Q: How does this 72-residue minibinder sit on its target, a UfSP1/2/DUB catalytic domain-containing protein from Culicomorpha?

Target: MSVSKYQLYENIHKHLKPPSDSGVTCLTTENYDYYHYCCDGINDVGFGCGYRTVQSICSMLKKKLNSDKSVPSILDIQKILVRIGDKDERFLNSRSWIGTLEGSYIIDELFNIPCYIIHISHDKKISSKSSDIMKYFKEQGGLIFMGGDSDATAKMITGIHKAQDDKLFLQVVDPHFSQIPKNPQEIVNKGYVKWYAESDDFLENSFYNLCMPKLK

Starting binder: DKETKDLKTRQKLSFILRKILRAFYEEMSEEKAAKYIEEYLKVADEYASPEIKKEFLEKLKEVIENYIEYSQ

Computed backbone of the complex, before any changes:
């Protein structure tokens, strides 16, 4: 069971405005709590971003389904992965990170919800999948677990914006904040919740996997 | 008994399905994925009851369709 040191902020992406005045914006329509490094007293700096992203998505599923299941702790996630045979027992209490596939396994095991997975190969831009990402937000309204190989940071995608000039932006909720925040605006001001520009904020030499829970 | 065999079969198919996913999305090896798909089909054919076989063939179908549609 995950118990935070403070009441986590809900829907923290709503502190952002679209990155341009026109164009098309698609956002999550679900509610979630912002899980981040150290938020429950466990020092997960350096390995926890995948776990925290899964926790935020699990908080959304709990709310949406009116589930009495608790959001799993980091150790609970590790126990699930060992129990289903994905990891061996040495994984328990380790500082080993998890990626998008592990995220999909946790979501399926706890909530019986499969995920769509989009792979964006090293030689392609995120915009090659922009229609699919927009369709997911329009039709499912959910949350996306994004991970990659050389861009190894796990992060949550809460929206997409295509500007009039076709520039693409993803709305990112980044779990790497490692303090007890004073207020939600501190997290935004420090750049942990922001619109990432495709041209500037993603690595060209990384693949990305997008894990997208199938809510409908 | 039957219930225990069914559980073991479900667990084995689930494990192989995760190997297929890792081959597709982490190893980027269609060759390895094909080998694990072949293993999956043999286990389903040999051990699964008709109900389990239908369920797990549908799961495999969805994995393959997702890969073809979104990741090719």
């Amino acid at each position: 069971m995950s118990v935070s040191k403070y009441q986590l902020y809900e829907n923290i992406h709503k502190h952002l405005k679209p990155p341009s005045d026109s164009g098309v914006t698609c956002l999550t329509t679900e509610n979630y709590d912002y899980y981040h490094y150290c938020c429950d007293g466990i020092n997960d700096v350096g390995f926890g971003c995948g776990y925290r992203t899964v926790q935020s998505i699990c908080s959304m599923l709990k709310k949406k389904l009116n589930s009495d299941k608790s959001v799993p702790s980091i150790l609970d996630i590790q126990k699930i992965l060992v129990r289903i045979g994905d990891k061996d027992e040495r994984f328990l209490n380790s500082r080993s990170w998890i990626g998008t596939l592990e995220g999909s396994y946790i979501i399926d095991e706890l909530f019986n919800i499969p995920c769509y997975i989009i792979h964006i190969s090293h030689d392609k831009k995120i915009s090659s999948k922009s229609s699919d990402i927009m369709k997911y937000f329009k039709e499912q309204g959910g949350l996306i677990f994004m991970g990659g190989d050389s861009d190894a940071t796990a992060k949550m995608i809460t929206g997409i914006h295509k500007a009039q000039d076709d520039k693409l932006f993803l709305q990112v909720v980044d779990p790497h904040f490692s303090q007890i925040p004073k207020n939600p605006q501190e997290i935004v001001n420090k750049g942990y919740v922001k619109w990432y520009a495709e041209s500037d904020d993603f690595l060209e030499n990384s693949f990305y996997n997008l894990c997208m829970p199938k809510l409908k | 008994d039957k219930e225990t065999k069914d559980l073991k079969t479900r667990q084995k198919l689930s494990f192989i399905l995760r190997k297929i996913l890792r081959a597709f999305y982490e190893e980027m090896s269609e060759e390895k994925a094909a080998k694990y798909i072949e293993e999956y089909l043999k286990v389903a054919d040999e051990y699964a009851s008709p109900e389990i076989k239908k369920e797990f063939l549908e799961k495999l179908k969805e994995v393959i369709e997702n890969y073809i549609e979104y990741s090719q």

A: The structures here are computed, so every effect on binding is a prediction rather than a measurement. On binder helix 1, R18 hydrogen-bonds to the backbone of target I84, R22 forms salt bridges with target D86 and E102, and L21, Y25 and E26 gather around target L101. Loop residue M28 rests against target H119 and F207. On helix 3, N66 and S71 hydrogen-bond to a target strand, while Y70 lies against its I118.

Q: Is the first trial, L21P with E38K, likely to strengthen binding?

A: No, it probably weakens predicted binding relative to the parent, the best design so far. P21 still meets target L101, but binder Y25 loses that contact, perhaps because proline distorts helix 1. Position 38, on helix 2, has no lasting target contact either way, though neither swap is tested alone.

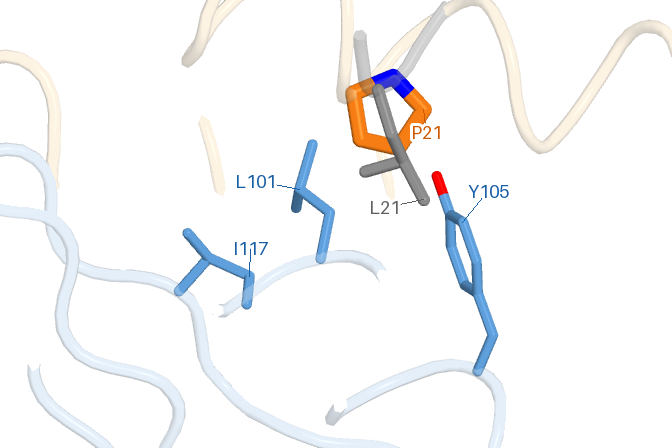
L21P near target L101, Y105 and I117, with the old side chain gray, the new one orange and target residues blue. Dashes in these pictures mark polar contacts in a single prediction; only those that persist from model to model count as bonds in the text.

Q: Would you class Q72L as affinity-enhancing, affinity-reducing or neutral?

A: Affinity-enhancing, by prediction, and it becomes the parent. The binder's terminal residue only grazes the target before and after, so its own contacts explain little. Binder Y70 gains contact with target Y116, suggesting an indirect benefit.

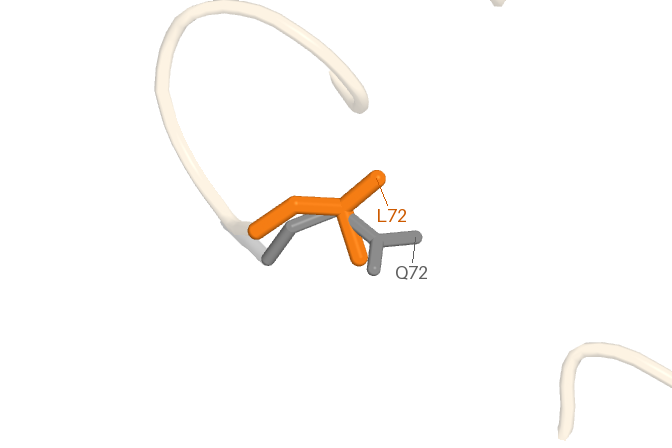
Q72L, with no target residue near enough to draw.

Q: Tell me if L21K with S71N compromises binding.

A: Yes, predicted binding is compromised. Lysine only brushes target L101, where leucine made a hydrophobic contact, and binder M28 loses target F207. N71 adds a hydrogen bond to the backbone of target I117, but either swap could contribute to the decline.

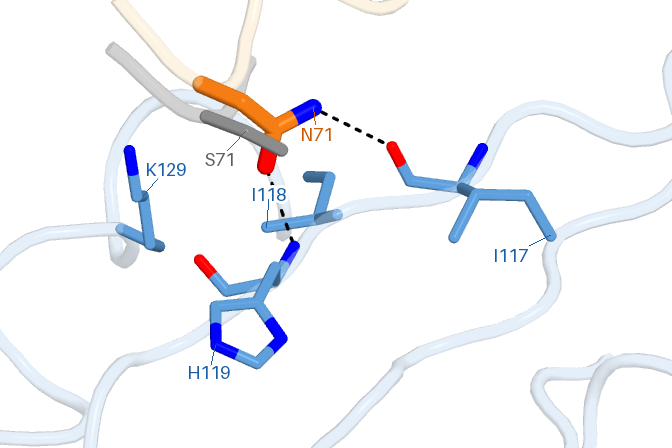
S71N beside target I117, I118, H119 and K129.

Q: Is R18E with N66Y likely to strengthen binding?

A: No, it is predicted to weaken it greatly, and the binder cannot be placed reliably. Glutamate would bring negative charge near target D86, while tyrosine might crowd the strand where N66 bonds to target I117. Both explanations are inferences from the parent.

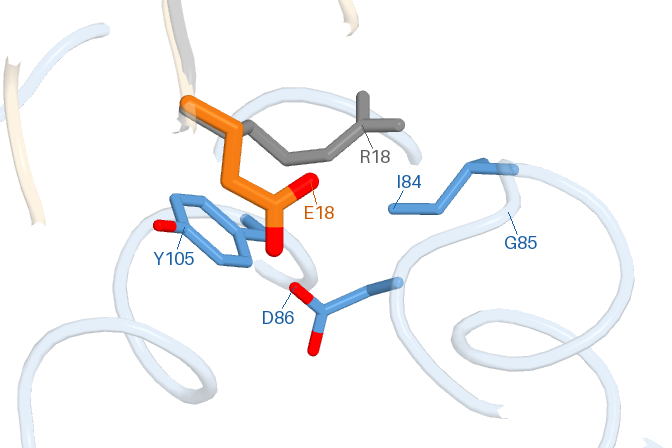
R18E laid onto the parent's pose, near target I84, G85, D86 and Y105.

Q: How would you classify E62Q with S71T?

A: Affinity-reducing in the model. T71 touches target H119 but loses serine's hydrogen bond to its backbone, possibly because the branched side chain fits awkwardly. Position 62, also on helix 3, only skims target K214 either way, but its share is unresolved.

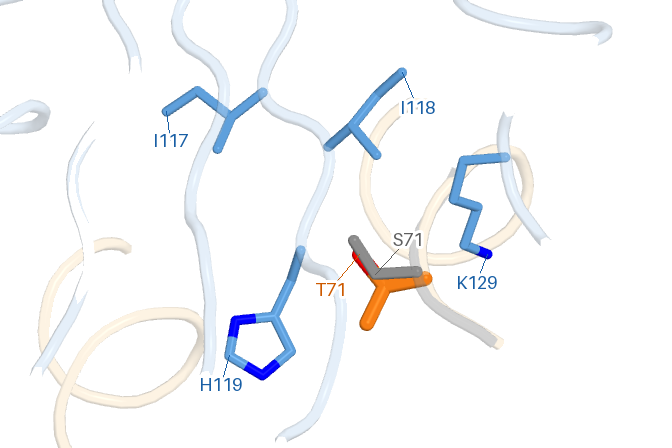
S71T beside target I117, I118, H119 and K129.

Q: Does S71N alone compromise binding?

A: Yes, binding is predicted to suffer. Asparagine keeps the hydrogen bond to the backbone of target H119 and adds one to I117, so the contacts do not explain the loss.

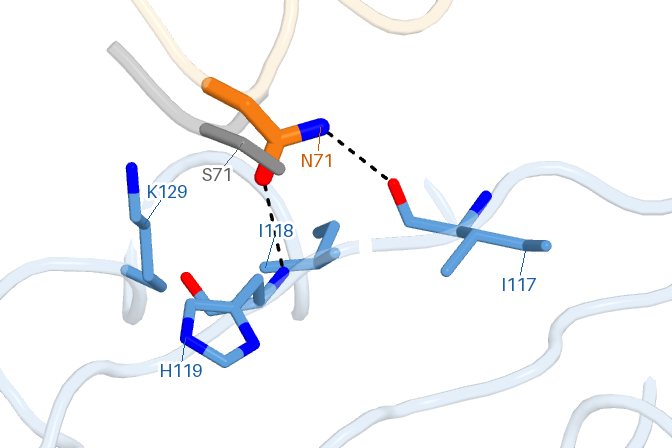
S71N with target I117, I118, H119 and K129.

Q: Is N66D with S71N likely to strengthen binding?

A: No, it is predicted to be about neutral, and the parent stays. D66 trades the bond to target I117 for contact with Y116 and a salt bridge to K214, while binder L21 loses target L101. Since S71N alone fares worse on this parent, N66D appears to compensate, perhaps through that charge pair.

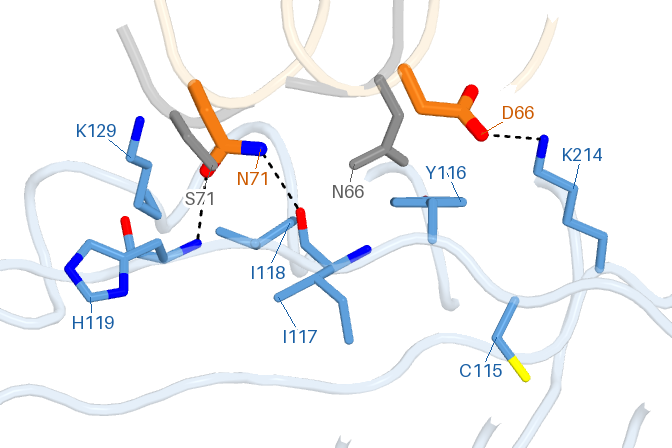
S71N and N66D among target Y116, I117, H119 and K214.

Q: Is V63K with Y70L enhancing, reducing or neutral?

A: Affinity-enhancing, as modelled, and both swaps join Q72L in the parent. L70 keeps tyrosine's contacts with target Y116, I118 and D132, plus the backbone hydrogen bond to K129. K63 newly grazes target P114 and C115. Binder S71 gains a bond to the backbone of target I117 and packing against H119, so helix 3 may sit more snugly, though neither swap can take sole credit.

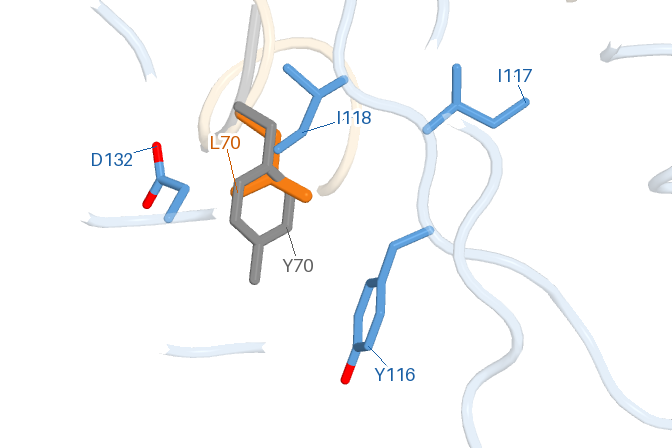
Y70L against target Y116, I117, I118 and D132.

Q: Tell me if M28L compromises binding.

A: No, predicted binding is intact, but about level, so the parent stays. Leucine meets target H119 and F207 as methionine does, suggesting that either hydrophobic side chain suits this loop position.

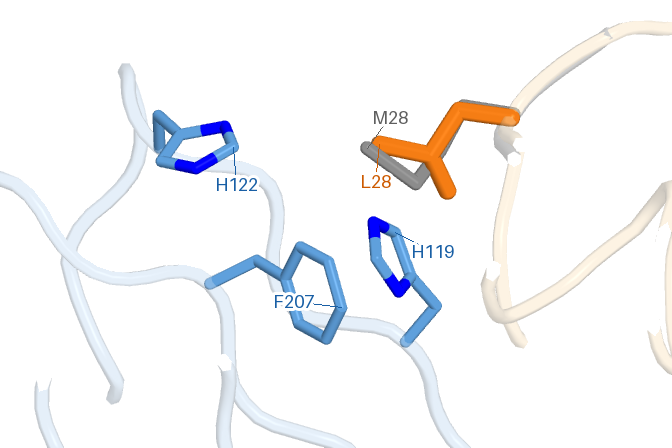
M28L near target H119, H122 and F207.

Q: Is S71N likely to strengthen binding on this newer parent?

A: No, it is expected to be about neutral. Serine already bonds to the backbones of target I117 and H119, and asparagine does likewise. The same swap costs something on the earlier parent, so its effect seems to depend on the surrounding helix.

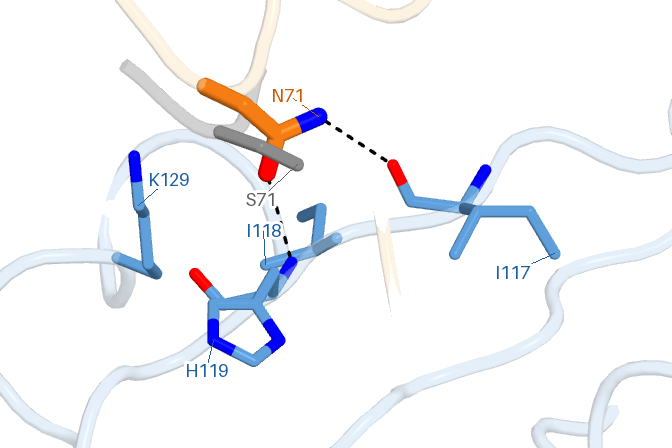
S71N near target I117, I118, H119 and K129.

Q: How would you classify R22A with Y25N?

A: Strongly affinity-reducing, by prediction, with no dependable bound arrangement. Alanine cannot form R22's salt bridges to target D86 and E102, and asparagine lacks the ring that Y25 lays against target L101, I117 and H119. Either loss could be responsible, or both.

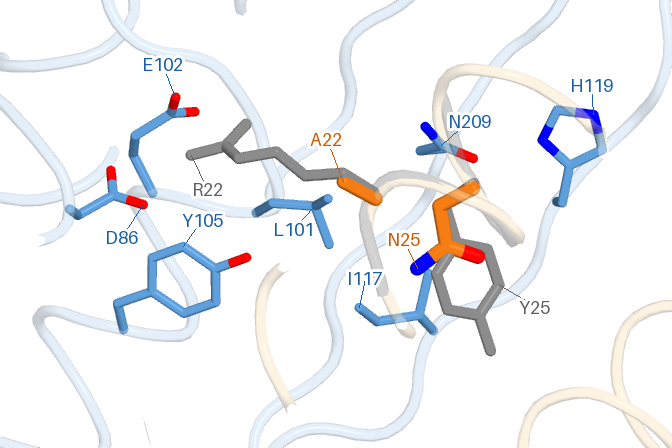
Y25N and R22A laid onto the parent's pose, near target D86, L101, E102, I117 and H119.

Q: Does N66D alone compromise binding?

A: No, binding is expected to stay about the same. Both side chains lie against target Y116, and aspartate adds a salt bridge to K214. The cost of drawing those charges away from water may cancel the gain, and the swap is not kept.

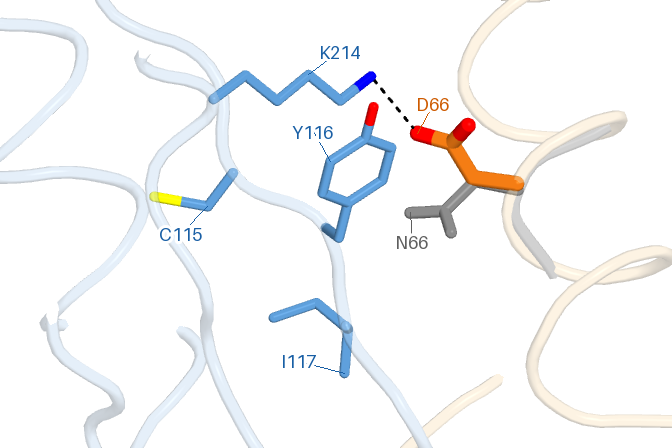
N66D beside target C115, Y116, I117 and K214.

Q: Is D1S with M28L likely to strengthen binding?

A: No, this trial is modelled as roughly neutral too. The binder's first residue has no persistent target contact in either form, and L28 again preserves the packing against target H119 and F207.

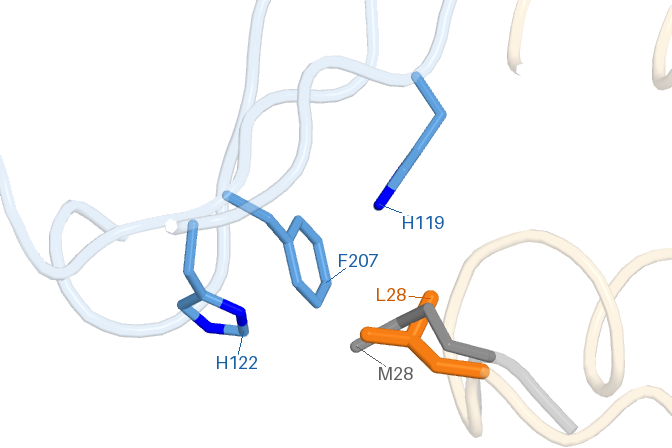
M28L with target H119, H122 and F207.

Q: Which class fits Y25F with N66E?

A: Sharply affinity-reducing in the model, which finds no convincing placement. Phenylalanine keeps Y25's ring, which lies against target L101, I117 and H119, but lacks its hydroxyl. Glutamate is longer than the tolerated aspartate and may fit poorly beside target Y116. The trial cannot separate the two.

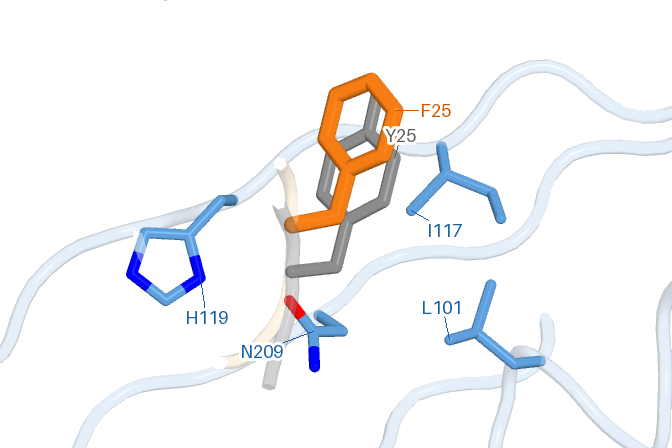
Y25F among target L101, I117, H119 and N209.

Q: Tell me if N66F compromises binding.

A: Yes, predicted binding is severely compromised, and no trustworthy pose emerges. N66 lies against target Y116, apparently with little room to spare. That would fit aspartate being tolerated while every variant with phenylalanine, tyrosine or glutamate here fares far worse.

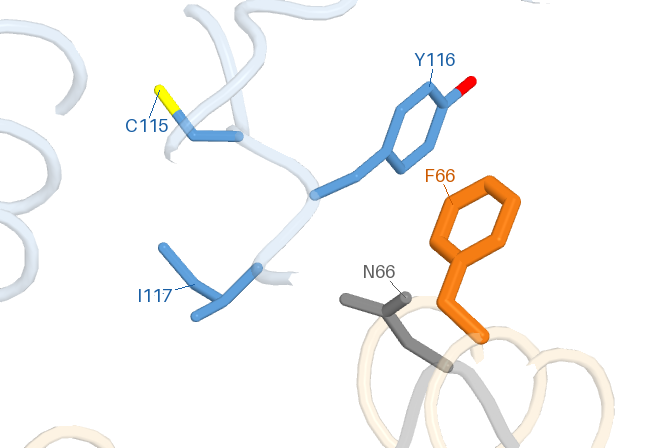
N66F beside target C115, Y116 and I117.

Q: Is M28L with S71N likely to strengthen binding?

A: No, the pair is predicted to be about neutral, like each swap alone on this parent, and neither is kept. L28 still rests against target H119 and F207. N71 keeps the backbone bonds to target I117 and H119 but packs against I118 instead of H119. Binder E62 gains a salt bridge to target K214, with no evident net benefit.

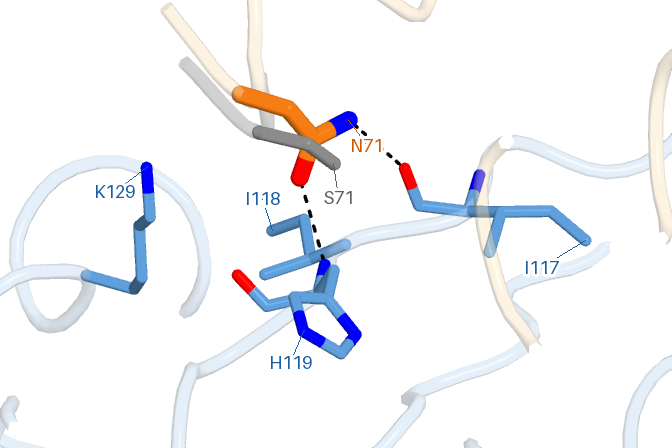
S71N alongside target I117, I118, H119 and K129.

Q: How would you classify R18L?

A: Affinity-reducing, by prediction. Leucine still contacts target I84, D86 and Y105, but gives up arginine's hydrogen bond to the I84 backbone and its salt bridge with D86. Binder L21 also loses target L101. New contacts, including binder F15 against target G85, apparently cannot make up the difference.

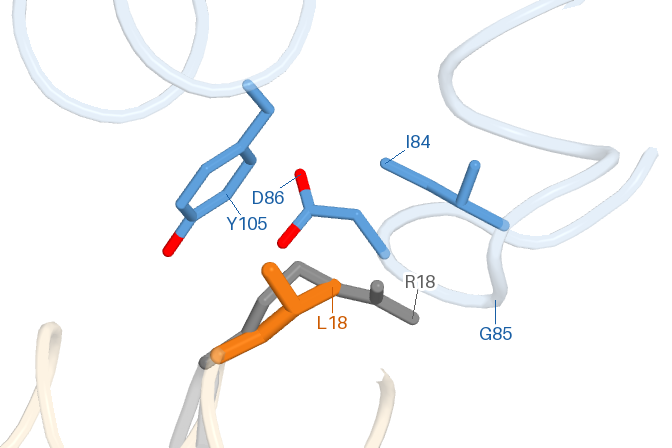
R18L near target I84, G85, D86 and Y105.

Q: Does E26W compromise binding?

A: Yes, modelled binding is weaker. Tryptophan removes a negative charge near target E102 and reaches W97, D149 and F207. However, both it and binder L21 lose contact with target L101, which may matter more than the new surface covered.

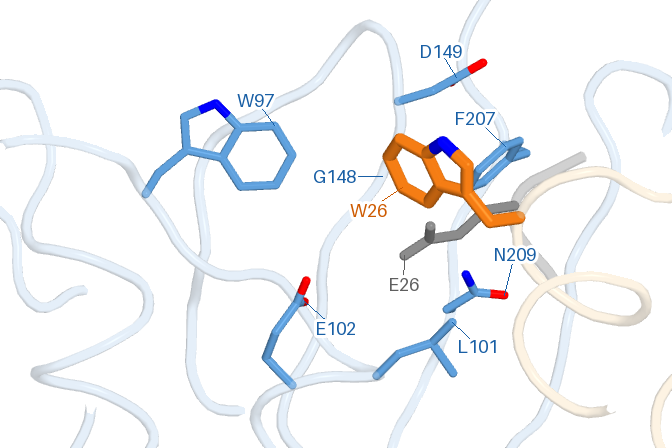
E26W among target W97, L101, E102, D149 and F207.

Q: Which design comes out best overall?

A: The one carrying V63K, Y70L and Q72L, which has a confidently modelled interface and is predicted to bind far better than the start.

Final binder: DKETKDLKTRQKLSFILRKILRAFYEEMSEEKAAKYIEEYLKVADEYASPEIKKEFLEKLKEKIENYIELSL

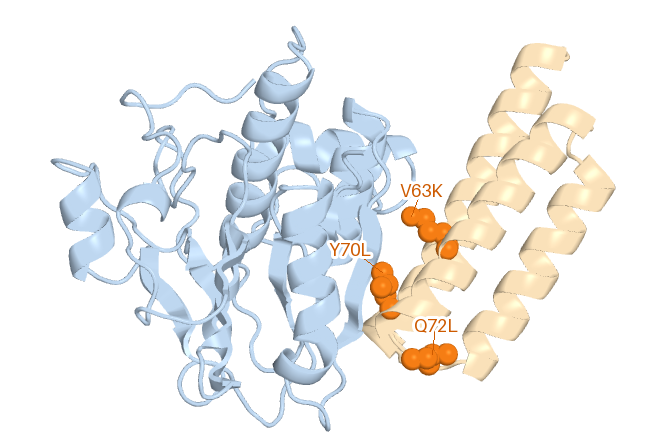
The final complex, with the target pale blue, the binder pale orange and side chains that differ from the start as orange spheres.

Q: What does this target want from a binder?

A: On binder helix 1, the predictions favor arginines at 18 and 22 facing target D86 and E102, with L21, Y25 and E26 around target L101. Methionine or leucine serves at 28, against target H119 and F207. Along the target strand from Y116 to H119, they favor a short asparagine or aspartate at 66, leucine at 70 together with lysine at 63, and serine at 71 for backbone hydrogen bonds, followed by leucine at 72. Asparagine at 71 is tolerated only in some settings.

They disfavor losing the positive charge at 18 and adding bulk at 26 or 66. On the weaker evidence of paired swaps, they also discourage proline or lysine at 21, threonine at 71, and replacing R22 or Y25.